# Minibinder variants against a phosphotyrosine protein phosphatase domain

The target is a phosphotyrosine protein phosphatase I domain-containing protein from Candidatus Uhrbacteria bacterium.

Target sequence: MGMKILTMCAFGKNRSRYLAEYLEKKGYDTDFAGVCQDHDEVQEKIDVADVIIAVHPDIKEQLQLWYDVKQKMIIGLNVEDRPEVVLPEGKTLDGEAWGDFQEKEVYPKLIKDIEERLK

Starting binder sequence: MTPEERRELEEILEYIRRSSERMQAAVREASESIYRDLAAGRKNGEIVEEYVELYSEKYGLSEAQVYYALYLSFRLGRLVERVAERARRQ

Predicted structure:
């Protein structure tokens, strides 16, 4: 196909990286970035991408506000990972426990959302 | 300020207002430091790496909480800079 997919989250470390790796294993040509990474580096990734997947409406808004996305297709998912939203009130997780929580409770939602869009 | 920028500012401020006092202190300090770092031409990745460990320890926040504080701080800092730059050109 030759289609290049760019996944995006806030800093390019968690949700977008995980999703890009998943899609790469499914045979897609992928990259990932964060809307708060260095502007020119992110813009270069946007420029070569055919499709952009924003993991959350917040990310889609940041993408459209700060970057030249031209007429590229932007798929908006709705996957939250803010600790005060996804964890019980007052609870914090750190290190490995936070990583385990993301693997169990956050990343499966990314997969579910994108699989529905790929059908 | 455009309507989109005003909504962005209001959203950032609302998130900060809803945050714990430790989160608000972290965002306040990070916003000032990030503004200076951005004005000095530092790369965002370098700023993030330096601040995650520092603020996690200083404010007793999880790394996830610090990342979110930095996300809000970057959004605010670059919004303020865009508005300030536009005003200087008028």
């Amino acid at each position: 196909m030759g289609m290049k997919i760019l996944t995006m989250c806030a800093f390019g470390k968690n949700r977008s990286r995980y999703l890009a790796e998943y899609l790469e294993k499914k045979g897609y040509d992928t990259d990932f970035a964060g809307v708060c990474q260095d502007h020119d580096e992110v813009q270069e990734k946007i420029d070569v991408a055919d499709v952009i997947i924003a993991v959350h409406p917040d990310i889609k808004e940041q993408l459209q506000l700060w970057y030249d996305v031209k007429q590229k297709m932007i798929i908006g998912l709705n996957v939250e990972d803010r600790p005060e939203v996804v964890l019980p009130e007052g609870k914090t997780l750190d290190g490995e426990a936070w990583g385990d929580f993301q693997e169990k409770e956050v990343y499966p939602k990314l997969i579910k959302d994108i699989e529905e869009r790929l059908k | 300020m455009t309507p989109e920028e005003r909504r962005e500012l209001e959203e950032i401020l609302e998130y900060i207002r809803r945050s714990s006092e430790r989160m608000q202190a972290a965002v306040r300090e990070a916003s000032e430091s990030i503004y200076r770092d951005l004005a000095a031409g530092r790369k965002n990745g370098e700023i993030v790496e330096e601040y995650v460990e520092l603020y996690s320890e200083k404010y007793g926040l999880s790394e996830a909480q610090v990342y979110y504080a930095l996300y809000l701080s970057f959004r605010l800092g670059r919004l303020v800079e865009r508005v300030a730059e536009r005003a200087r050109r008028q």

All structures and outcomes here are computed predictions, not laboratory measurements.

## 1. E8M, A64R, R78W, R82F

The predicted consequence of E8M, A64R, R78W and R82F for complex formation is a large loss against the starting template. The variant cannot be placed reliably on the target. In the template, binder E8 and R78 hydrogen-bond to target Q62, and binder R78 and R82 to the backbone of target V35 and L65, respectively. The replacements are poorly suited to these bonds, and R64 may crowd target P83 and W98.

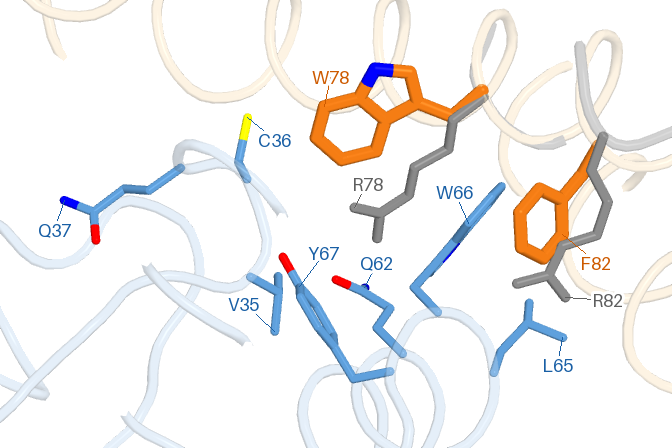
R78W and R82F near target V35, Q62, L65 and W66, with old side chains gray, new ones orange and target residues blue. Each close-up shows one of several predicted models, with close polar atoms joined by dashes; the description keeps to bonds found in a majority of the models.

## 2. E5Q, R78Y

The binder with E5Q and R78Y should bind much less avidly than the template. Binder Y78 still lies against target W66 but loses the arginine's hydrogen bonds to target V35 and Q62. Position 5 has no stable contact in either form, so R78Y is the likelier cause.

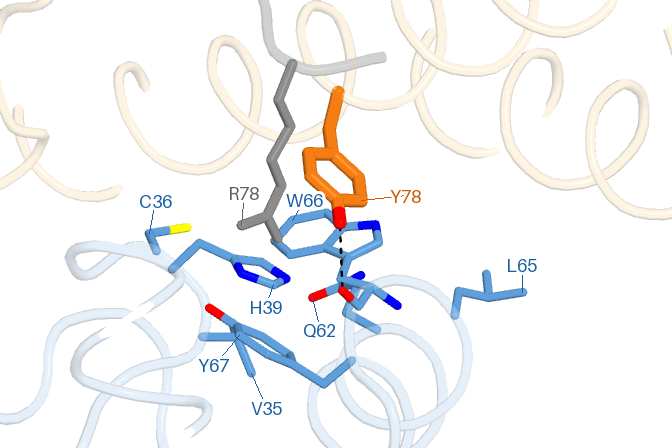
R78Y with target V35, Q62 and W66.

## 3. E8S, E50K, Y71F, G77V

Carrying E8S, E50K, Y71F and G77V, the design is probably a stronger binder, and it becomes the template. Binder F71 retains target A10, F11 and C36 and adds D58, I59 and Q62, perhaps fitting more closely without the hydroxyl. Binder S8 hydrogen-bonds to target E61 instead of Q62, and binder R75 gains a salt bridge to E61. Positions 50 and 77 make no lasting target contact. Individual contributions are unresolved.

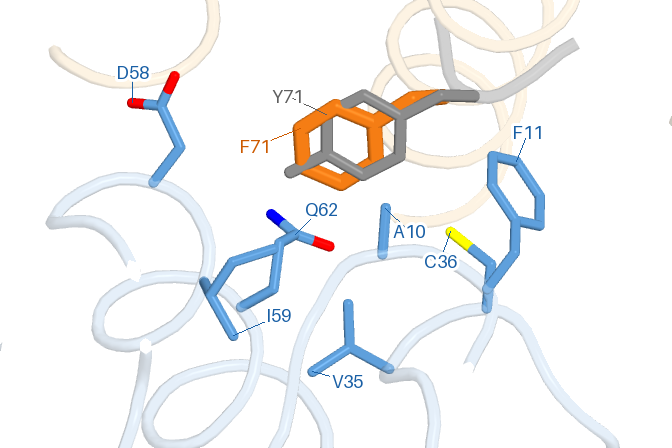
Y71F among target A10, F11, C36, D58, I59 and Q62.

## 4. E4H, S8T, Y67D, R75F

E4H, S8T, Y67D and R75F have little predicted effect on complex formation, and the template stays. Binder F75 exchanges salt bridges with target D58 and E61 for packing against L65 and W66. Binder D67 gives up target F11 but pairs with K13, while binder H4 and T8 pack against target E61 and L65. Gains and losses may cancel.

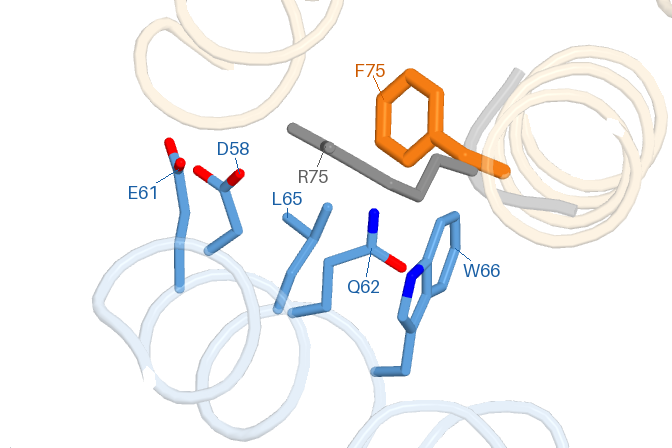
R75F with target D58, E61, Q62, L65 and W66.

## 5. N44Q, A64S

With N44Q and A64S, the binder should bind less avidly than the template. Binder N44 fits against target C36, Q37 and D38, hydrogen-bonding to each. The longer glutamine keeps only the Q37 bond and adds one to W66, suggesting that it overshoots this loop. Binder S64 retains target W98 but loses P83.

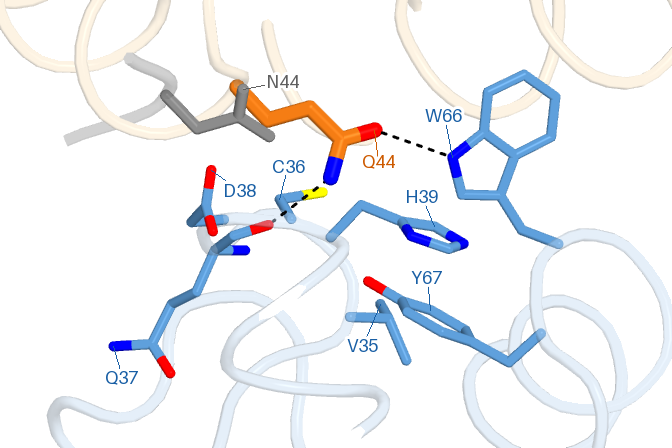
N44Q beside target C36, Q37, D38 and W66.

## 6. S8Q, V48T, S62P, R78P

Carrying S8Q, V48T, S62P and R78P, the design is probably a far weaker binder than the template. No dependable bound structure emerges. Proline at binder position 78 cannot reproduce the arginine's hydrogen bonds and is likely to distort helix 4, although the other mutations cannot be judged separately.

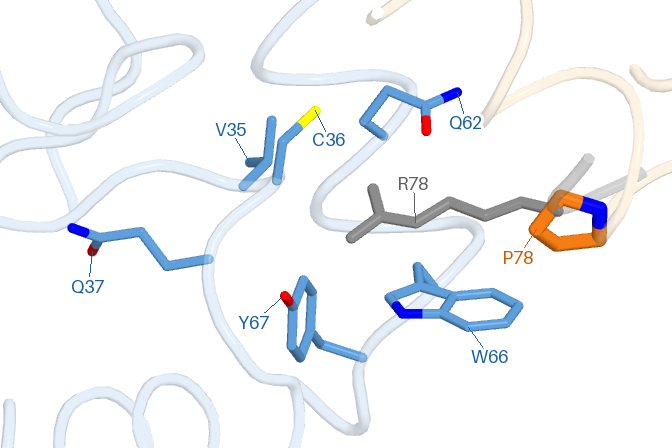
R78P overlaid on the template's pose, near target V35, Q62 and W66.

## 7. Y15K, K43N, S62N, F74M

For Y15K, K43N, S62N and F74M, the predicted result is a large loss in complex formation. Binder M74 loses the phenylalanine's contact with target F11, and binder N43 and N44 largely disengage from target D38. Binder K15 pairs with target D58 but sits near the like-charged target R82. A new hydrogen bond from binder N62 to the target L93 backbone apparently does not compensate.

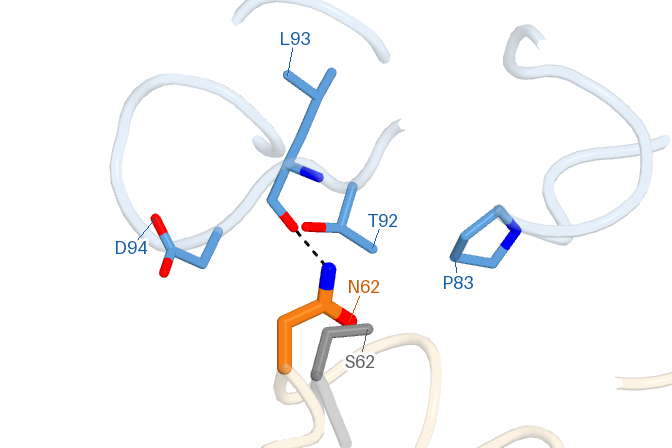
S62N near target T92, L93 and D94.

## 8. S8E, N44Q, L70F, F71Y

The binder with S8E, N44Q, L70F and F71Y is expected to bind less avidly than the template. Restoring E8 and Y71 accompanies the loss of both links from binder positions 8 and 75 to target E61. Binder Y71 hydrogen-bonds to target Q62 but leaves D58, and binder Q44 again loses target D38. Binder F70, like the leucine, only grazes target F11.

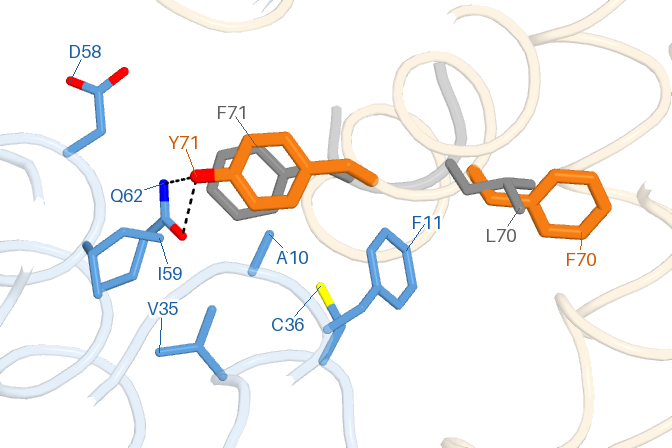
F71Y and L70F with target A10, F11, C36, I59 and Q62.

## 9. F74Y, R75Q

Carrying F74Y and R75Q, the design is probably a weaker binder than the template. Binder Y74 keeps target C36 but loses F11. Binder Q75 hydrogen-bonds to target Q62 but cannot form the salt bridges with D58 and E61. Unlike F75 in variant 4, it adds no hydrophobic packing in exchange.

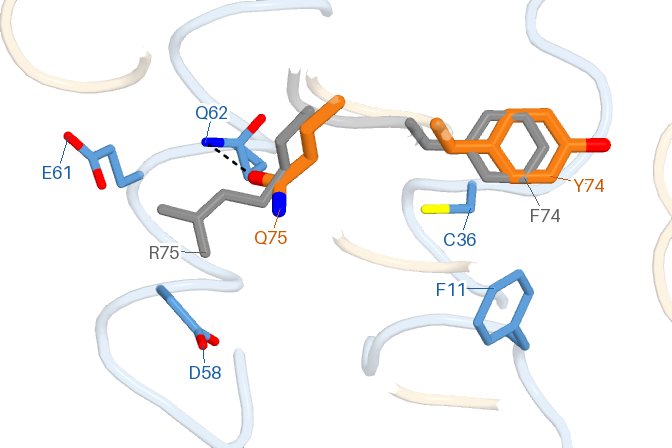
R75Q and F74Y with target F11, C36, D58, E61 and Q62.

## 10. S62M, R82M

S62M and R82M make little predicted difference to complex formation, and the template is retained. Where serine only brushes the target, binder M62 packs against target P83, L87, T92, L93 and W98. Binder M82 keeps target W66 but loses the hydrogen bond to the L65 backbone, and binder R75 loses its salt bridge to target D58. These losses may offset the added packing.

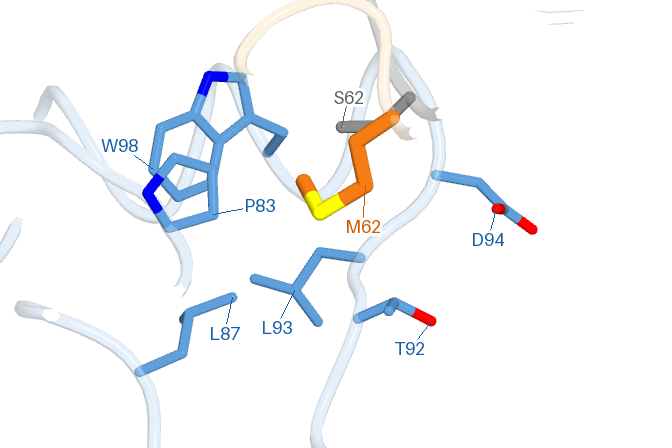
S62M with target P83, L87, T92, L93 and W98.

## 11. E11I, Y15F, Y67V, R78Q

With E11I, Y15F, Y67V and R78Q, the binder should bind much less avidly than the template. Binder Q78 preserves contacts with target Q62 and W66 but not the V35 backbone bond, perhaps because it is too short. Binder V67 loses target K13, while binder F15 still meets target R82. Removing the charge of binder E11 near target D58 and E61 does not rescue the combination.

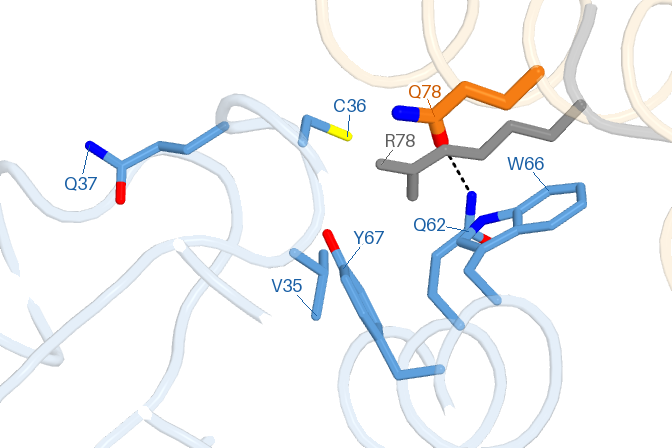
R78Q with target V35, Q62 and W66.

## 12. Y68R, F74K

Carrying Y68R and F74K, the design is probably a far weaker binder than the template. Its position on the target is uncertain, so explanations rest on the template. Binder R68 would put a positive charge where tyrosine packs against and hydrogen-bonds to target R82. Binder K74 would bring a charge to the nonpolar target F11 and C36.

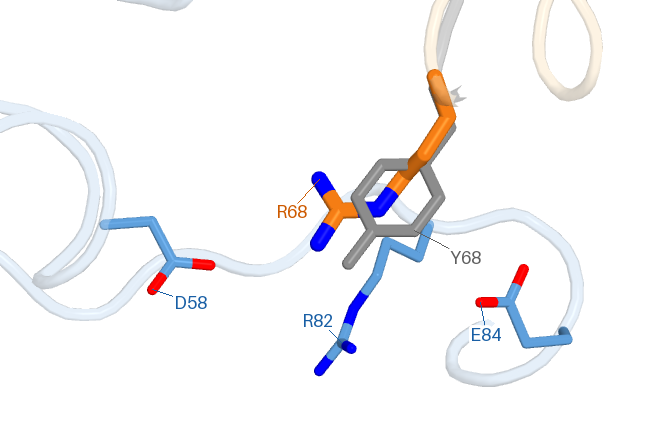
Y68R overlaid on the template's pose, near target D58, R82 and E84.

## 13. V48T, E53K

The predicted consequence of V48T and E53K is a gain in complex formation, and this variant becomes the template. Binder T48, similar in shape to valine, keeps the contact with target F11, and position 53 remains without a stable contact. Binder R78 gains a hydrogen bond to target Y67, but the contacts at the mutated positions do not explain the gain.

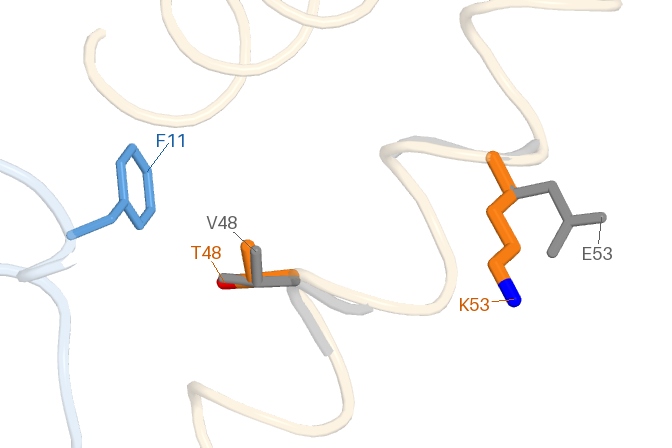
V48T and E53K, with target F11.

## 14. T48D, F74Y

The binder with T48D and F74Y should bind far less avidly than the template. Binder D48 loses target F11, and binder N44 loses its hydrogen bonds to target C36 and Q37. Binder Y74 keeps both F11 and C36 here, so a charge poorly suited to the F11 ring is the more evident suspect.

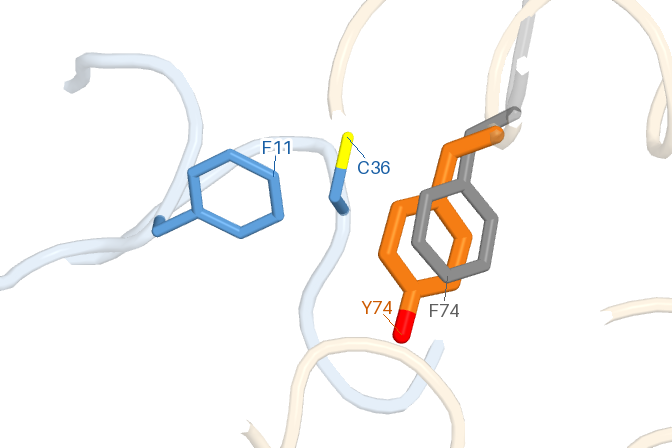
F74Y against target F11 and C36.

## 15. R75Y, R78E

Carrying R75Y and R78E, the design is probably a much weaker binder than the template. Binder E78 still touches target W66 but loses the hydrogen bonds to V35, Q62 and Y67. Binder Y75 replaces the salt bridges with a hydrogen bond to target E61 and packing against L65. The shift toward negative charge probably suits this acidic surface poorly.

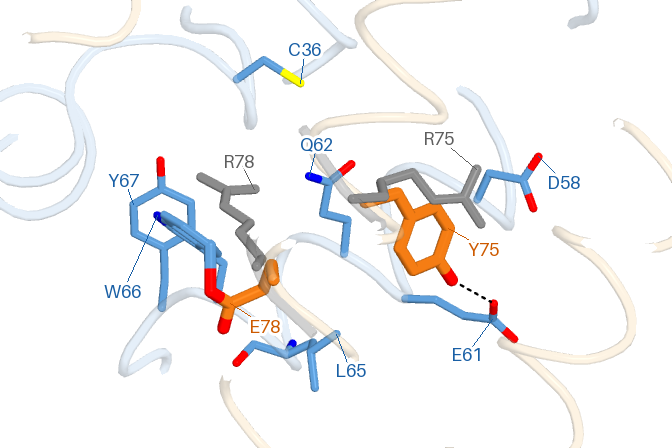
R78E and R75Y with target D58, E61, Q62, L65 and W66.

## 16. K43L, G45R

K43L and G45R bring a large predicted loss in complex formation, and the template stands. No reliable complex is modelled. In the template, binder K43 and G45 flank N44 and lie by target D38. Leucine removes a complementary charge, and arginine may crowd a site that glycine leaves open.

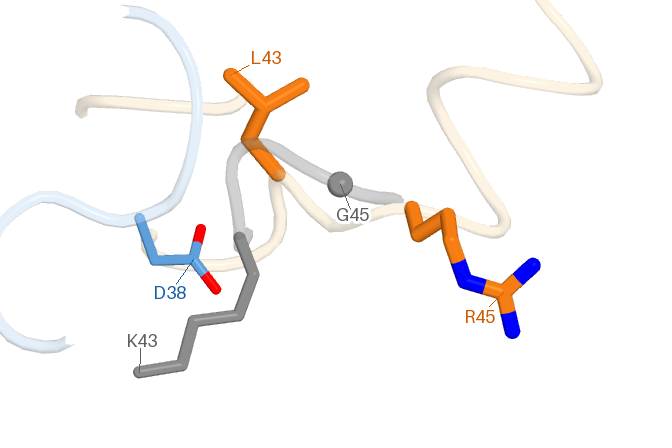
G45R and K43L overlaid on the template's pose, beside target D38.

## Best design and target preferences

The best design is variant 13, which carries E8S, V48T, E50K, E53K, Y71F and G77V. It has a confidently modelled interface and is predicted to bind far better than the starting design.

Final sequence: MTPEERRSLEEILEYIRRSSERMQAAVREASESIYRDLAAGRKNGEITEKYVKLYSEKYGLSEAQVYYALFLSFRLVRLVERVAERARRQ

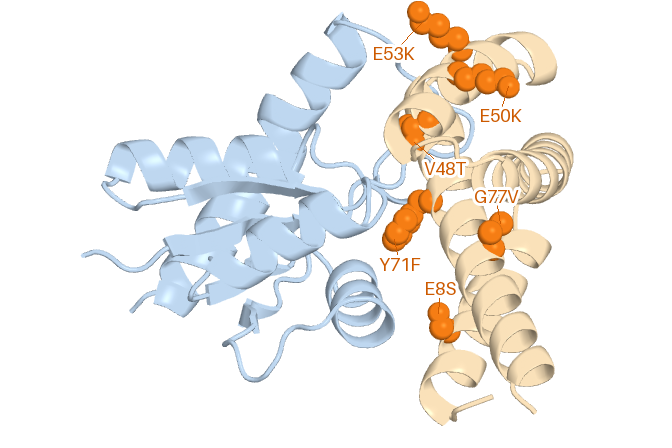
The final complex, with the target pale blue, the binder pale orange and side chains that differ from the start as orange spheres.

The predictions favor an interface carried mainly by binder helix 4, although every variant combines mutations and single-position preferences are therefore inferred. Phenylalanines at binder positions 71 and 74 cover target F11 and C36, supported by a compact, uncharged residue at 48. Binder R78 lies against target W66 and hydrogen-bonds to V35, Q62 and Y67, and every variant replacing it fares far worse. Binder R75 complements target D58 and E61, though phenylalanine is tolerated in one combination.

At the edges, the models favor binder N44 against target C36–D38, with K43 and G45 beside it, S8 or possibly T8 near target E61, A64 against target P83 and W98, and Y68 against target R82. They disfavor lengthening binder N44, replacing F74 or R78, and placing charges at positions 48 or 74. Extra contacts alone, as with binder M62, do not assure stronger predicted binding.